# Antibody Fv variants against a Pseudoalteromonas DUF7668 domain-containing protein

Target sequence: MVTKDEQKELPIPVEWRQTLHAVVKCLVKNDHYSIGKTPLVSKLPEATSIQINSYIEDYGEELISLPEDAWGSSVYVWQRGYWDVLVDLWTRNEGHSDLVLSVRVYEEQESYRFEVQMVCVF

Starting Fv, numbered sequentially along each chain: VH: EVQLVQSGAEVKKPGSSVKVSCKASGYTFSFSTISWVRQAPGQGLEWMGVILPLYDTTNYAQKFQGRVTITADESTSTAYMELSSLRSEDTAVYYCARREDDPRYYLDYWGQGTLVTVSS VL: NFMLTQPHSVSESPGKTVTISCTRSSGGSDIRNVQWYQQRPGSAPTTVIYEDSKRPSGVPDRFSGSIDSSSNSASLTISGLKTEDEADYYCQSYDKAKRVLVFGGGTKLTVL

Co-folded model of the target and the binder:
């Protein structure tokens, strides 16, 4: 069900959703160390952890775990060697926020490796 | 102090590509996003896409997905926008603009603009 | 997904007050986080209002911005109008569904 089409943004594949939800739970708990302990997920580099913390703090809202509705707006797209994955984040007061979690997904030996890139407003 | 200086005007044929450069100075290039915005003659502003140079993270407006490529070279503090399969309606002034991380929604410094004319 | 609608043109005499509206189309979230840009002929835009009502350093306090939730609109108000205020004005917001910045169509302000 994972598509390699450079021209289309598509809904997040169901098989990735558990992993992405777990990553976001780590962000909600402000426990970036545990991100790398999530199955299939690369360790979060210190620079990336600092960027994410700073950006969320400056945004000024409290993250919450992803509701099911997050999958209706979150997308992925093929980029010739990896997928860019954009997960819309949710906050307590806003619900669907402007914050996006960017993840790269690589295909490795019949499985996937998830690499957290950043959190930002695009 | 902050400056964004763009490459010069270009005349292109339909079906070709154009690559516009945007050299930044006066701030830490890698940590601020660069957006590209165009303005057709007599028309309004149209946002095309953005790059964060630190991670080469891009996002493109759907209208341009597949035709636009935005890149950055940290060693020269220069962003690039390449638009392919040009048509006459792509005739416009193309701007690069910096987005300050806080506040994260406004483009605080703009390049001087680059006129790209697409004619047969 | 959503559009920002501005009047095509407005005009007013020096010393008077003008208001430029920016209305978000229905079918989404309320208007929020609105920026206003001024563009003089032949020049790149410059910011006059950000985050609904804040002014960058150097922008006179006769420029003000506001949000009206009941009409789903933002307004740029220029009091004590001067001939140098003659320019195009664009509102801008963010579309989180498409993750893009959205500009209004622009308003030409004429000072007569």
């Amino acid at each position: 069900m994972v598509t390699k089409d450079e021209q289309k943004e598509l809904p997040i594949p169901v098989e990735w959703r558990q992993t992405l939800h777990a990553v976001v739970k780590c962000l909600v708990k402000n426990d970036h160390y545990s991100i790398g302990k999530t199955p299939l997920v690369s360790k979060l580099p210190e620079a990336t952890s600092i960027q994410i913390n700073s950006y969320i703090e400056d945004y000024g809202e409290e993250l919450i775990s992803l509701p099911e509705d997050a999958w209706g707006s979150s997308v992925y797209v093929w980029q010739r060697g990896y997928w860019d994955v954009l997960v819309d984040l949710w906050t307590r007061n806003e619900g669907h926020s402007d914050l996006v979690l960017s993840v790269r997904v690589y295909e490795e030996q019949e499985s996937y490796r998830f690499e957290v890139q950043m959190v930002c407003v695009f | 102090e902050v400056q964004l200086v763009q490459s010069g005007a270009e005349v292109k044929k339909p079906g070709s590509s154009v690559k516009v450069s945007c050299k930044a100075s006066g701030y830490t290039f890698s940590f601020s996003t660069i957006s590209w915005v165009r303005q057709a003659p007599g028309q309004g502003l149209e946002w095309m896409g953005v790059i964060l140079p630190l991670y080469d993270t891009t996002n493109y407006a759907q209208k341009f997905q597949g035709r636009v490529t935005i890149t950055a070279d940290e060693s020269t503090s220069t962003a690039y926008m390449e638009l392919s399969s040009l048509r006459s309606e792509d005739t416009a002034v193309y701007y690069c603009a910096r987005r300050e991380d806080d506040p994260r929604y406004y483009l605080d410094y703009w390049g001087q603009g680059t006129l790209v004319t697409v004619s047969s | 997904n959503f559009m920002l609608t501005q009047p095509h043109s407005v005009s007013e005499s020096p010393g008077k007050t003008v208001t430029i509206s920016c209305t978000r189309s229905s079918g989404g979230s309320d208007i929020r986080n609105v920026q206003w840009y001024q563009q003089r002929p032949g020049s790149a835009p410059t910011t006059v209002i950000y985050e609904d009502s804040k002014r960058p350093s150097g922008v006179p306090d006769r420029f003000s911005g506001s949000i009206d939730s009941s009409s789903n609109s933002a307004s740029l108000t220029i009091s004590g109008l001067k001939t140098e205020d003659e320019a195009d004005y664009y509102c801008q917001s963010y579309d989180k569904a498409k993750r893009v910045l959205v500009f209004g169509g622009g308003t030409k302000l004429t000072v007569l």

All structures and outcomes here are predicted rather than measured, and real binding may differ.

## Trial 1: VL Arg99Met

Problem: What happens when this CDR-L3 arginine becomes a long but uncharged methionine?

Solution: Predicted binding is much weaker. The arginine forms a salt bridge with target Asp88, hydrogen-bonds to the backbone of target Ser73, and rests against target Leu86, Val100 and Phe122. Methionine cannot replace those polar interactions, which may be why the binder is no longer placed reliably.

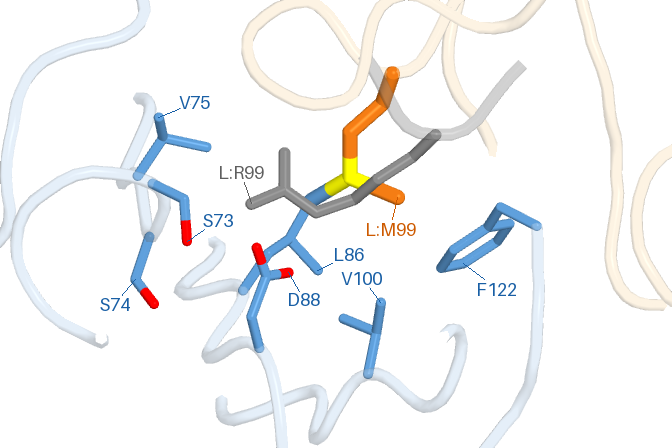
VL Arg99Met, with the old side chain gray, the new one orange, and target residues including Ser73, Asp88 and Phe122 blue. Each close-up shows one of several predicted models, with close polar atoms joined by dashes; the description keeps to bonds found in a majority of the models.

## Trial 2: VH Thr57Leu

Problem: How does leucine compare with the smaller, polar threonine in CDR-H2?

Solution: The modelled interface improves, and this variant becomes the current lead. Threonine touches target Met118 and Phe122, whereas leucine touches target Asp84 and Phe122. Its longer, nonpolar side chain plausibly covers the surface around the phenylalanine better.

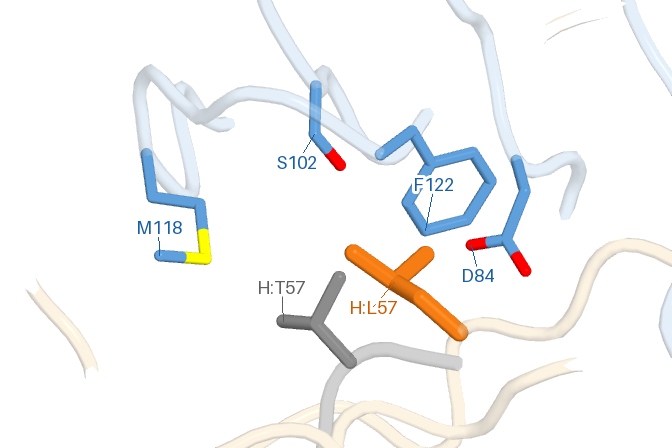
VH Thr57Leu beside target Asp84, Ser102, Met118 and Phe122.

## Trial 3: VL Arg99Trp

Problem: What does a broad aromatic side chain do in place of the CDR-L3 arginine?

Solution: The change is predicted to be very harmful, and no dependable complex emerges. Tryptophan has no charge to pair with target Asp88, and its rigid rings may be unable to reach the backbone of target Ser73.

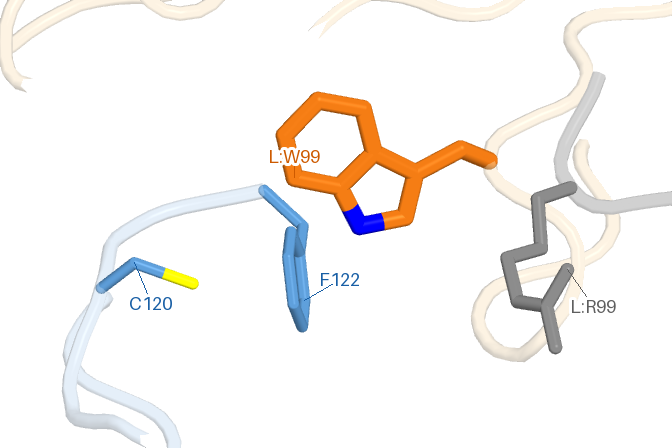
VL Arg99Trp near target Cys120 and Phe122, with the old binder laid onto the new pose.

## Trial 4: VL Tyr94Pro

Problem: How does the design respond to proline instead of tyrosine in CDR-L3?

Solution: Predicted affinity is far lower. The tyrosine lies against target Asp98, Val121 and Phe122 and hydrogen-bonds to the backbone of the last. Proline lacks the aromatic ring and hydroxyl and may also distort the loop, though the new arrangement is too uncertain to tell.

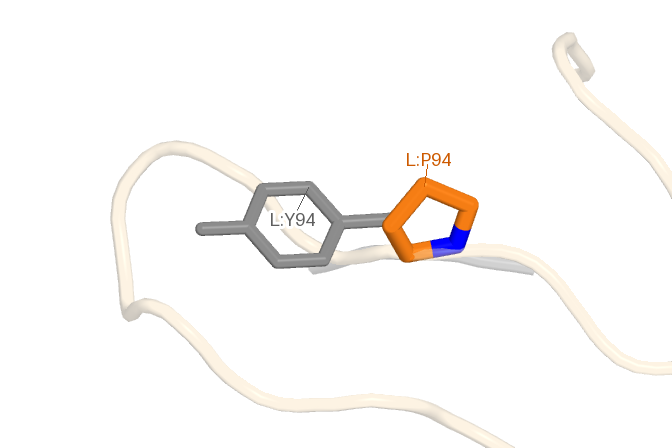
VL Tyr94Pro, with the old binder overlaid on the new pose.

## Trial 5: VL Tyr94Phe

Problem: What if the same tyrosine becomes phenylalanine, which differs only by the hydroxyl?

Solution: The modelled interface deteriorates sharply, leaving the binder's position in doubt. Phenylalanine keeps the ring but cannot donate the hydrogen bond to the backbone of target Phe122, suggesting that this bond is an important anchor.

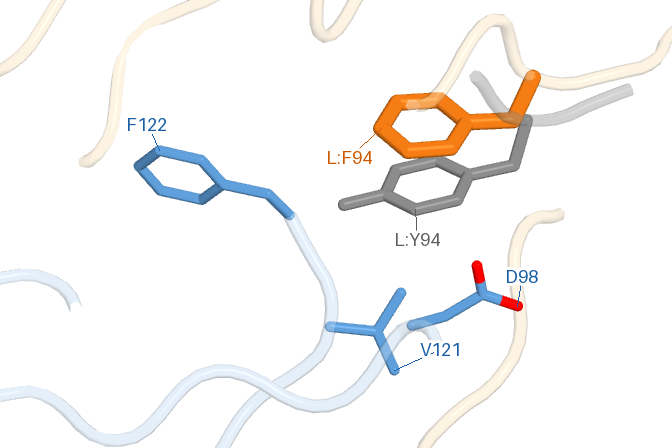
VL Tyr94Phe with target Asp98, Val121 and Phe122.

## Trial 6: VH Pro103Gly

Problem: What comes of exchanging a rigid CDR-H3 proline for flexible glycine?

Solution: Much weaker binding is predicted, with no reliable fit. Proline nestles against Tyr55, Asp58 and Tyr59 on a target helix. Glycine removes that packing surface and probably loosens the loop as well.

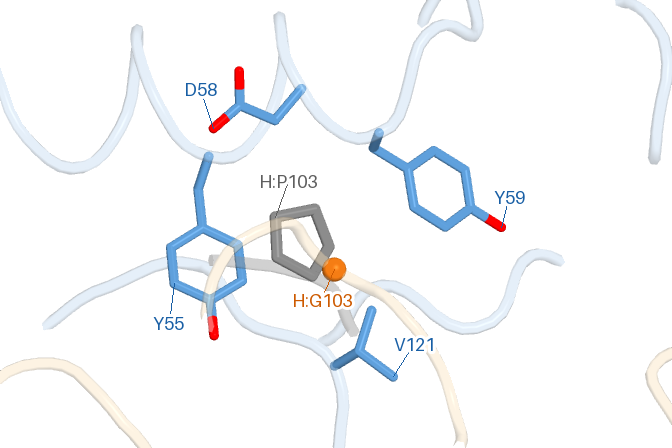
VH Pro103Gly with target Tyr55, Asp58, Tyr59 and Val121.

## Trial 7: VL Tyr94Ile

Problem: How does a branched, hydrophobic isoleucine fare at this CDR-L3 position?

Solution: It is predicted to be highly harmful, and the model cannot settle the binder on the target. Isoleucine has neither a flat ring nor a hydroxyl for the backbone of target Phe122, so hydrophobicity alone seems insufficient.

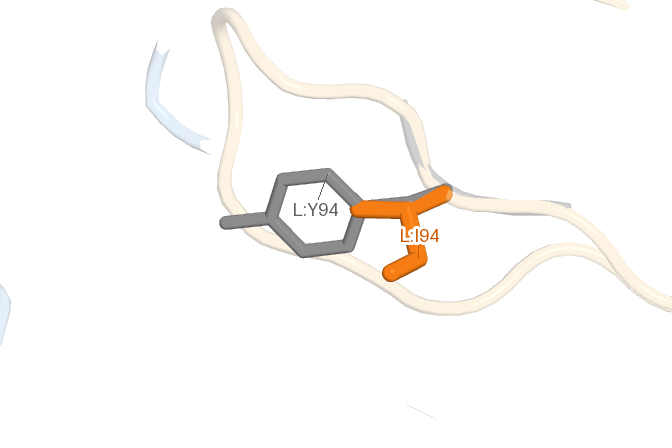
VL Tyr94Ile, with the old binder superimposed on the new pose.

## Trial 8: VH Asn59Asp

Problem: What follows when a CDR-H2 amide becomes an acid of similar shape?

Solution: Predicted affinity is much lower, and the docking becomes uncertain. Asparagine sits against target Phe122. A negative charge may be costly to bury beside that ring, and nearby target Glu9 could repel it.

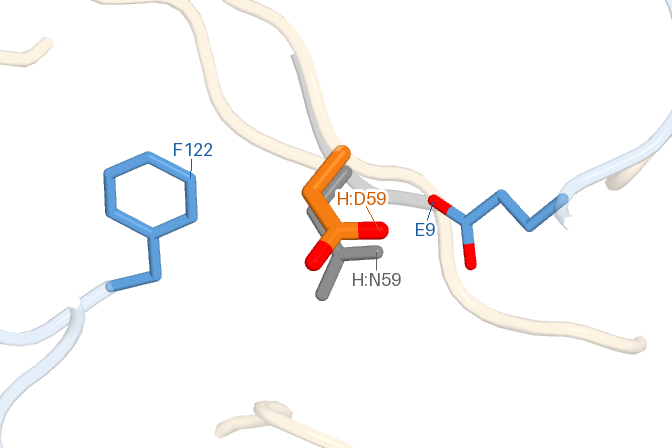
VH Asn59Asp near target Glu9 and Phe122.

## Trial 9: VL Arg99Gly

Problem: What is the effect of glycine, the smallest residue, at this CDR-L3 site?

Solution: Predicted binding is far weaker, with no trustworthy placement. No side chain remains to reach target Ser73, Leu86, Asp88 or Phe122. Since methionine and tryptophan fare similarly, arginine's charge and hydrogen bonding probably matter more than bulk.

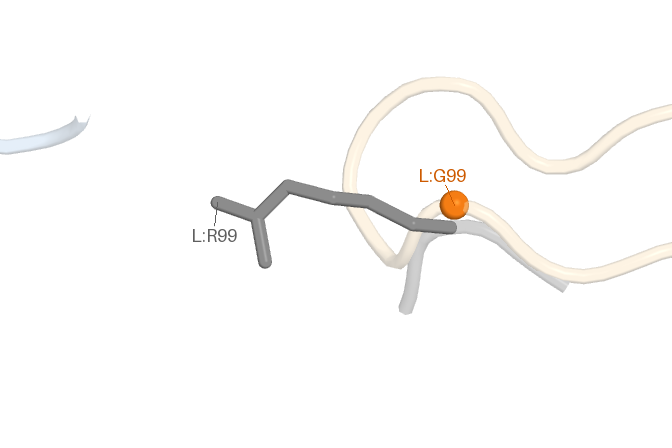
VL Arg99Gly, with the old binder laid onto the new pose.

## Trial 10: VH Tyr105Lys

Problem: What happens when a CDR-H3 tyrosine gives way to positively charged lysine?

Solution: The modelled interface improves greatly, making this the current lead. Tyrosine hydrogen-bonds to target Asp98 and touches it and target Val121, yet lysine has no consistent partner. Elsewhere, VH Val50 now meets target Phe122, VH Pro103 reaches target Val121, and VH Arg104 hydrogen-bonds to the backbone of target Tyr59, while VL Arg99 loses touch with target Leu86. Removing the ring may let neighboring residues settle, and a positive charge may suit this acidic region.

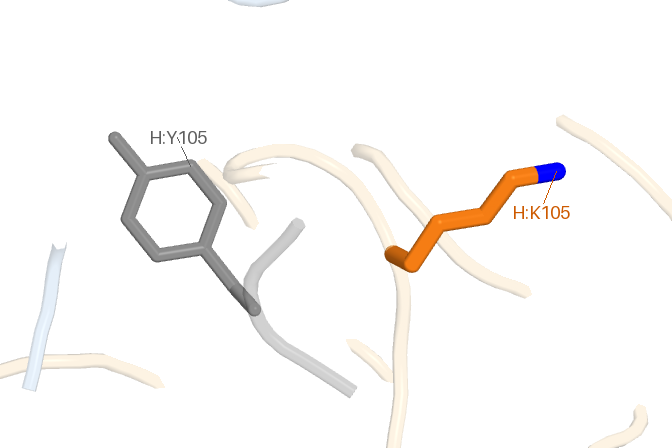
VH Tyr105Lys, with the old binder overlaid on the new pose.

## Trial 11: VH Leu57Arg

Problem: How does a positive charge fare in place of this CDR-H2 leucine?

Solution: Far lower affinity is predicted. In the current lead, leucine contacts target Met118 and Phe122. Arginine keeps the latter and gains a salt bridge with target Asp88, but the binder shifts. Although VH Arg99 now rests on target Val121, VH Leu52 and Tyr55 both leave target Met118, and VH Tyr55 also leaves target Gln117. The salt bridge apparently cannot repay the lost packing.

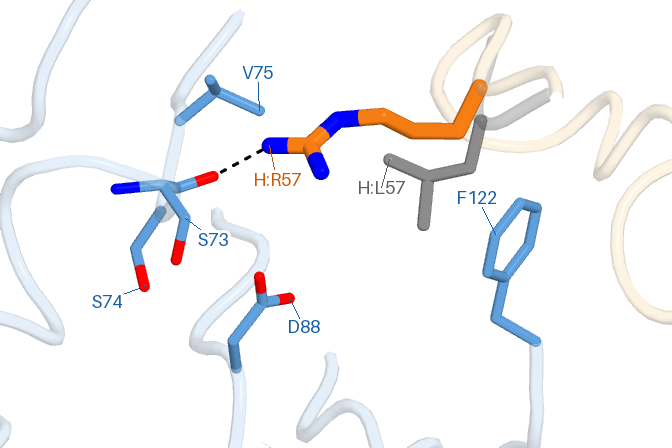
VH Leu57Arg near target Ser73, Asp88 and Phe122, with the old binder laid onto the new pose.

## Trial 12: VH Arg99Tyr

Problem: What does tyrosine do in place of the arginine early in CDR-H3?

Solution: The change is predicted to be very harmful and leaves the complex poorly defined. Arginine hydrogen-bonds to the backbone of target Val121 and Phe122. Tyrosine's lone hydroxyl probably cannot reproduce what arginine's flexible arm and several donors provide.

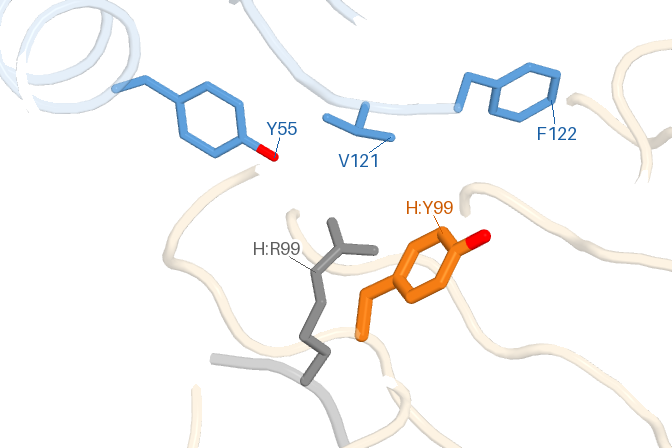
VH Arg99Tyr with target Tyr55, Val121 and Phe122.

## Trial 13: VL Tyr94Leu

Problem: How does the current lead respond to leucine at this CDR-L3 position?

Solution: Its predicted binding becomes much weaker and its orientation uncertain. Leucine might cover some of target Val121 and Phe122, but like proline, phenylalanine and isoleucine it lacks the hydroxyl, the likely common cause.

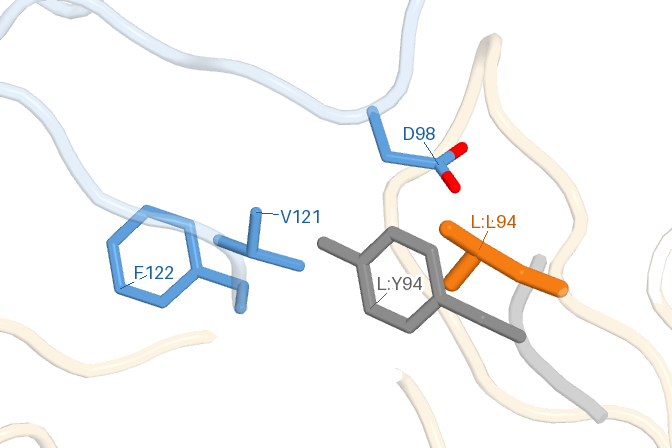
VL Tyr94Leu beside target Asp98, Val121 and Phe122.

## Trial 14: VH Leu57Ile

Problem: What happens when this CDR-H2 leucine is swapped for its isomer?

Solution: The modelled interface deteriorates markedly. Isoleucine still touches target Phe122 but loses target Met118. Branching closer to the backbone may keep it from spanning both, although threonine also touches both and is less favored than leucine, so contacts are only part of the explanation.

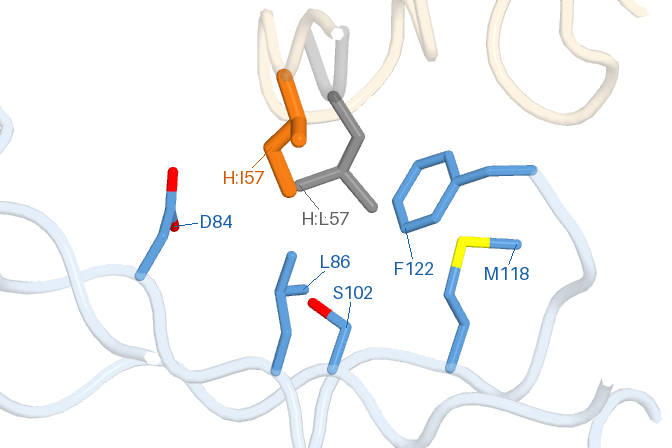
VH Leu57Ile among target Asp84, Leu86, Ser102, Met118 and Phe122.

## Trial 15: VH Pro103Gly

Problem: How does glycine fare here now that CDR-H3 carries VH Lys105?

Solution: Predicted affinity is again far lower, with no convincing docking. Proline now contacts target Val121 as well as target Tyr55, Asp58 and Tyr59. Its packing, its stiffness or both appear to matter in either background.

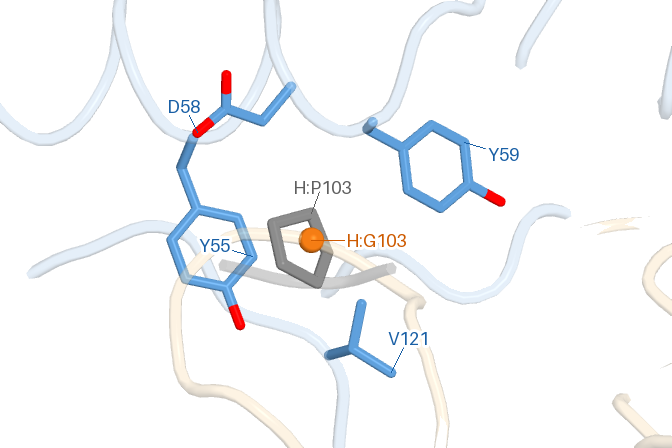
VH Pro103Gly beside target Tyr55, Asp58, Tyr59 and Val121.

## Trial 16: VH Leu52Val

Problem: What comes of shortening another CDR-H2 leucine to valine?

Solution: The change is predicted to be helpful and joins the current lead. Both side chains lie against Met118 on a target strand, so the contacts do not explain the gain. The compact valine may simply fit more comfortably.

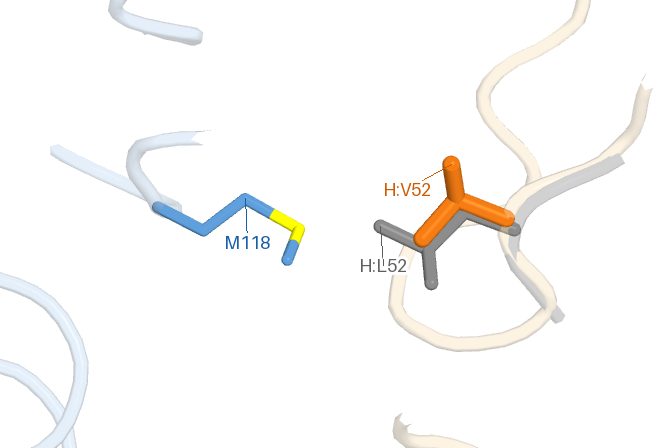
VH Leu52Val next to target Met118.

## Trial 17: VH Arg99Tyr

Problem: With VH Val52 in place, what does tyrosine do at this CDR-H3 site?

Solution: Predicted binding is much weaker. Arginine hydrogen-bonds to the backbone of target Val121, while tyrosine only grazes target Phe122. VH Tyr55 gains a hydrogen bond to the backbone of target Gln117, and VH Asp102 no longer sits close to the like-charged target Asp58, but neither seems to compensate.

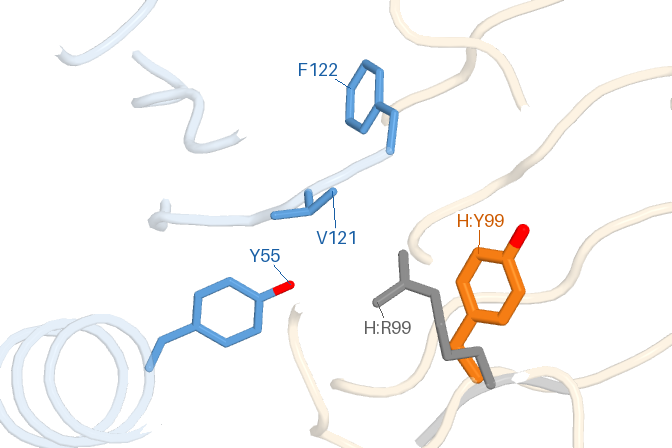
VH Arg99Tyr near target Tyr55, Val121 and Phe122.

## The resulting design: VH Leu52Val, Thr57Leu and Tyr105Lys

The best design overall carries these three changes. Its interface is modelled with confidence, and its predicted binding is far stronger than that of the start.

Final sequence: VH: EVQLVQSGAEVKKPGSSVKVSCKASGYTFSFSTISWVRQAPGQGLEWMGVIVPLYDLTNYAQKFQGRVTITADESTSTAYMELSSLRSEDTAVYYCARREDDPRKYLDYWGQGTLVTVSS VL: NFMLTQPHSVSESPGKTVTISCTRSSGGSDIRNVQWYQQRPGSAPTTVIYEDSKRPSGVPDRFSGSIDSSSNSASLTISGLKTEDEADYYCQSYDKAKRVLVFGGGTKLTVL

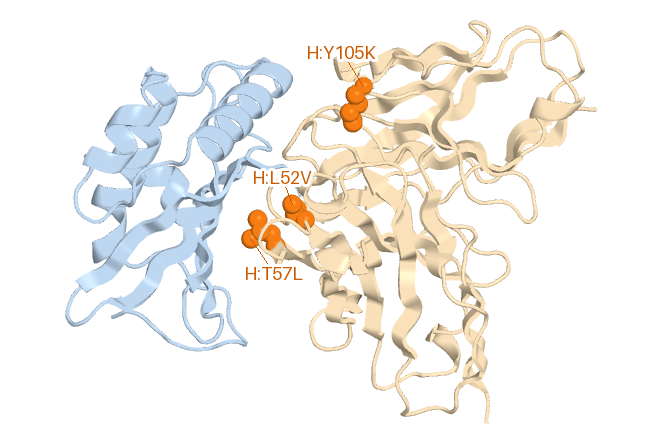
The final complex, with the target pale blue, the binder pale orange and the changed side chains as orange spheres.

## What this target wants from a binder

The predictions favor a binder that surrounds target Val121 and Phe122 and hydrogen-bonds to their backbone, using arginine at VH 99 and tyrosine, hydroxyl included, at VL 94. They also favor arginine at VL 99, paired with target Asp88. VL Arg32 similarly pairs with target Asp98, though no trial tests it.

Around target Met118 and Phe122, the preference is for precisely shaped nonpolar side chains, valine at VH 52 and leucine at VH 57, with neutral asparagine at VH 59. In CDR-H3, proline at VH 103 suits the target helix, and lysine is preferred to tyrosine at VH 105 despite having no steady partner.

The predictions argue against replacing the polar anchors, putting glycine at VH 103, or using isoleucine at VH 57. They also disfavor aspartate at VH 59 and arginine at VH 57, even though the latter offers a new salt bridge.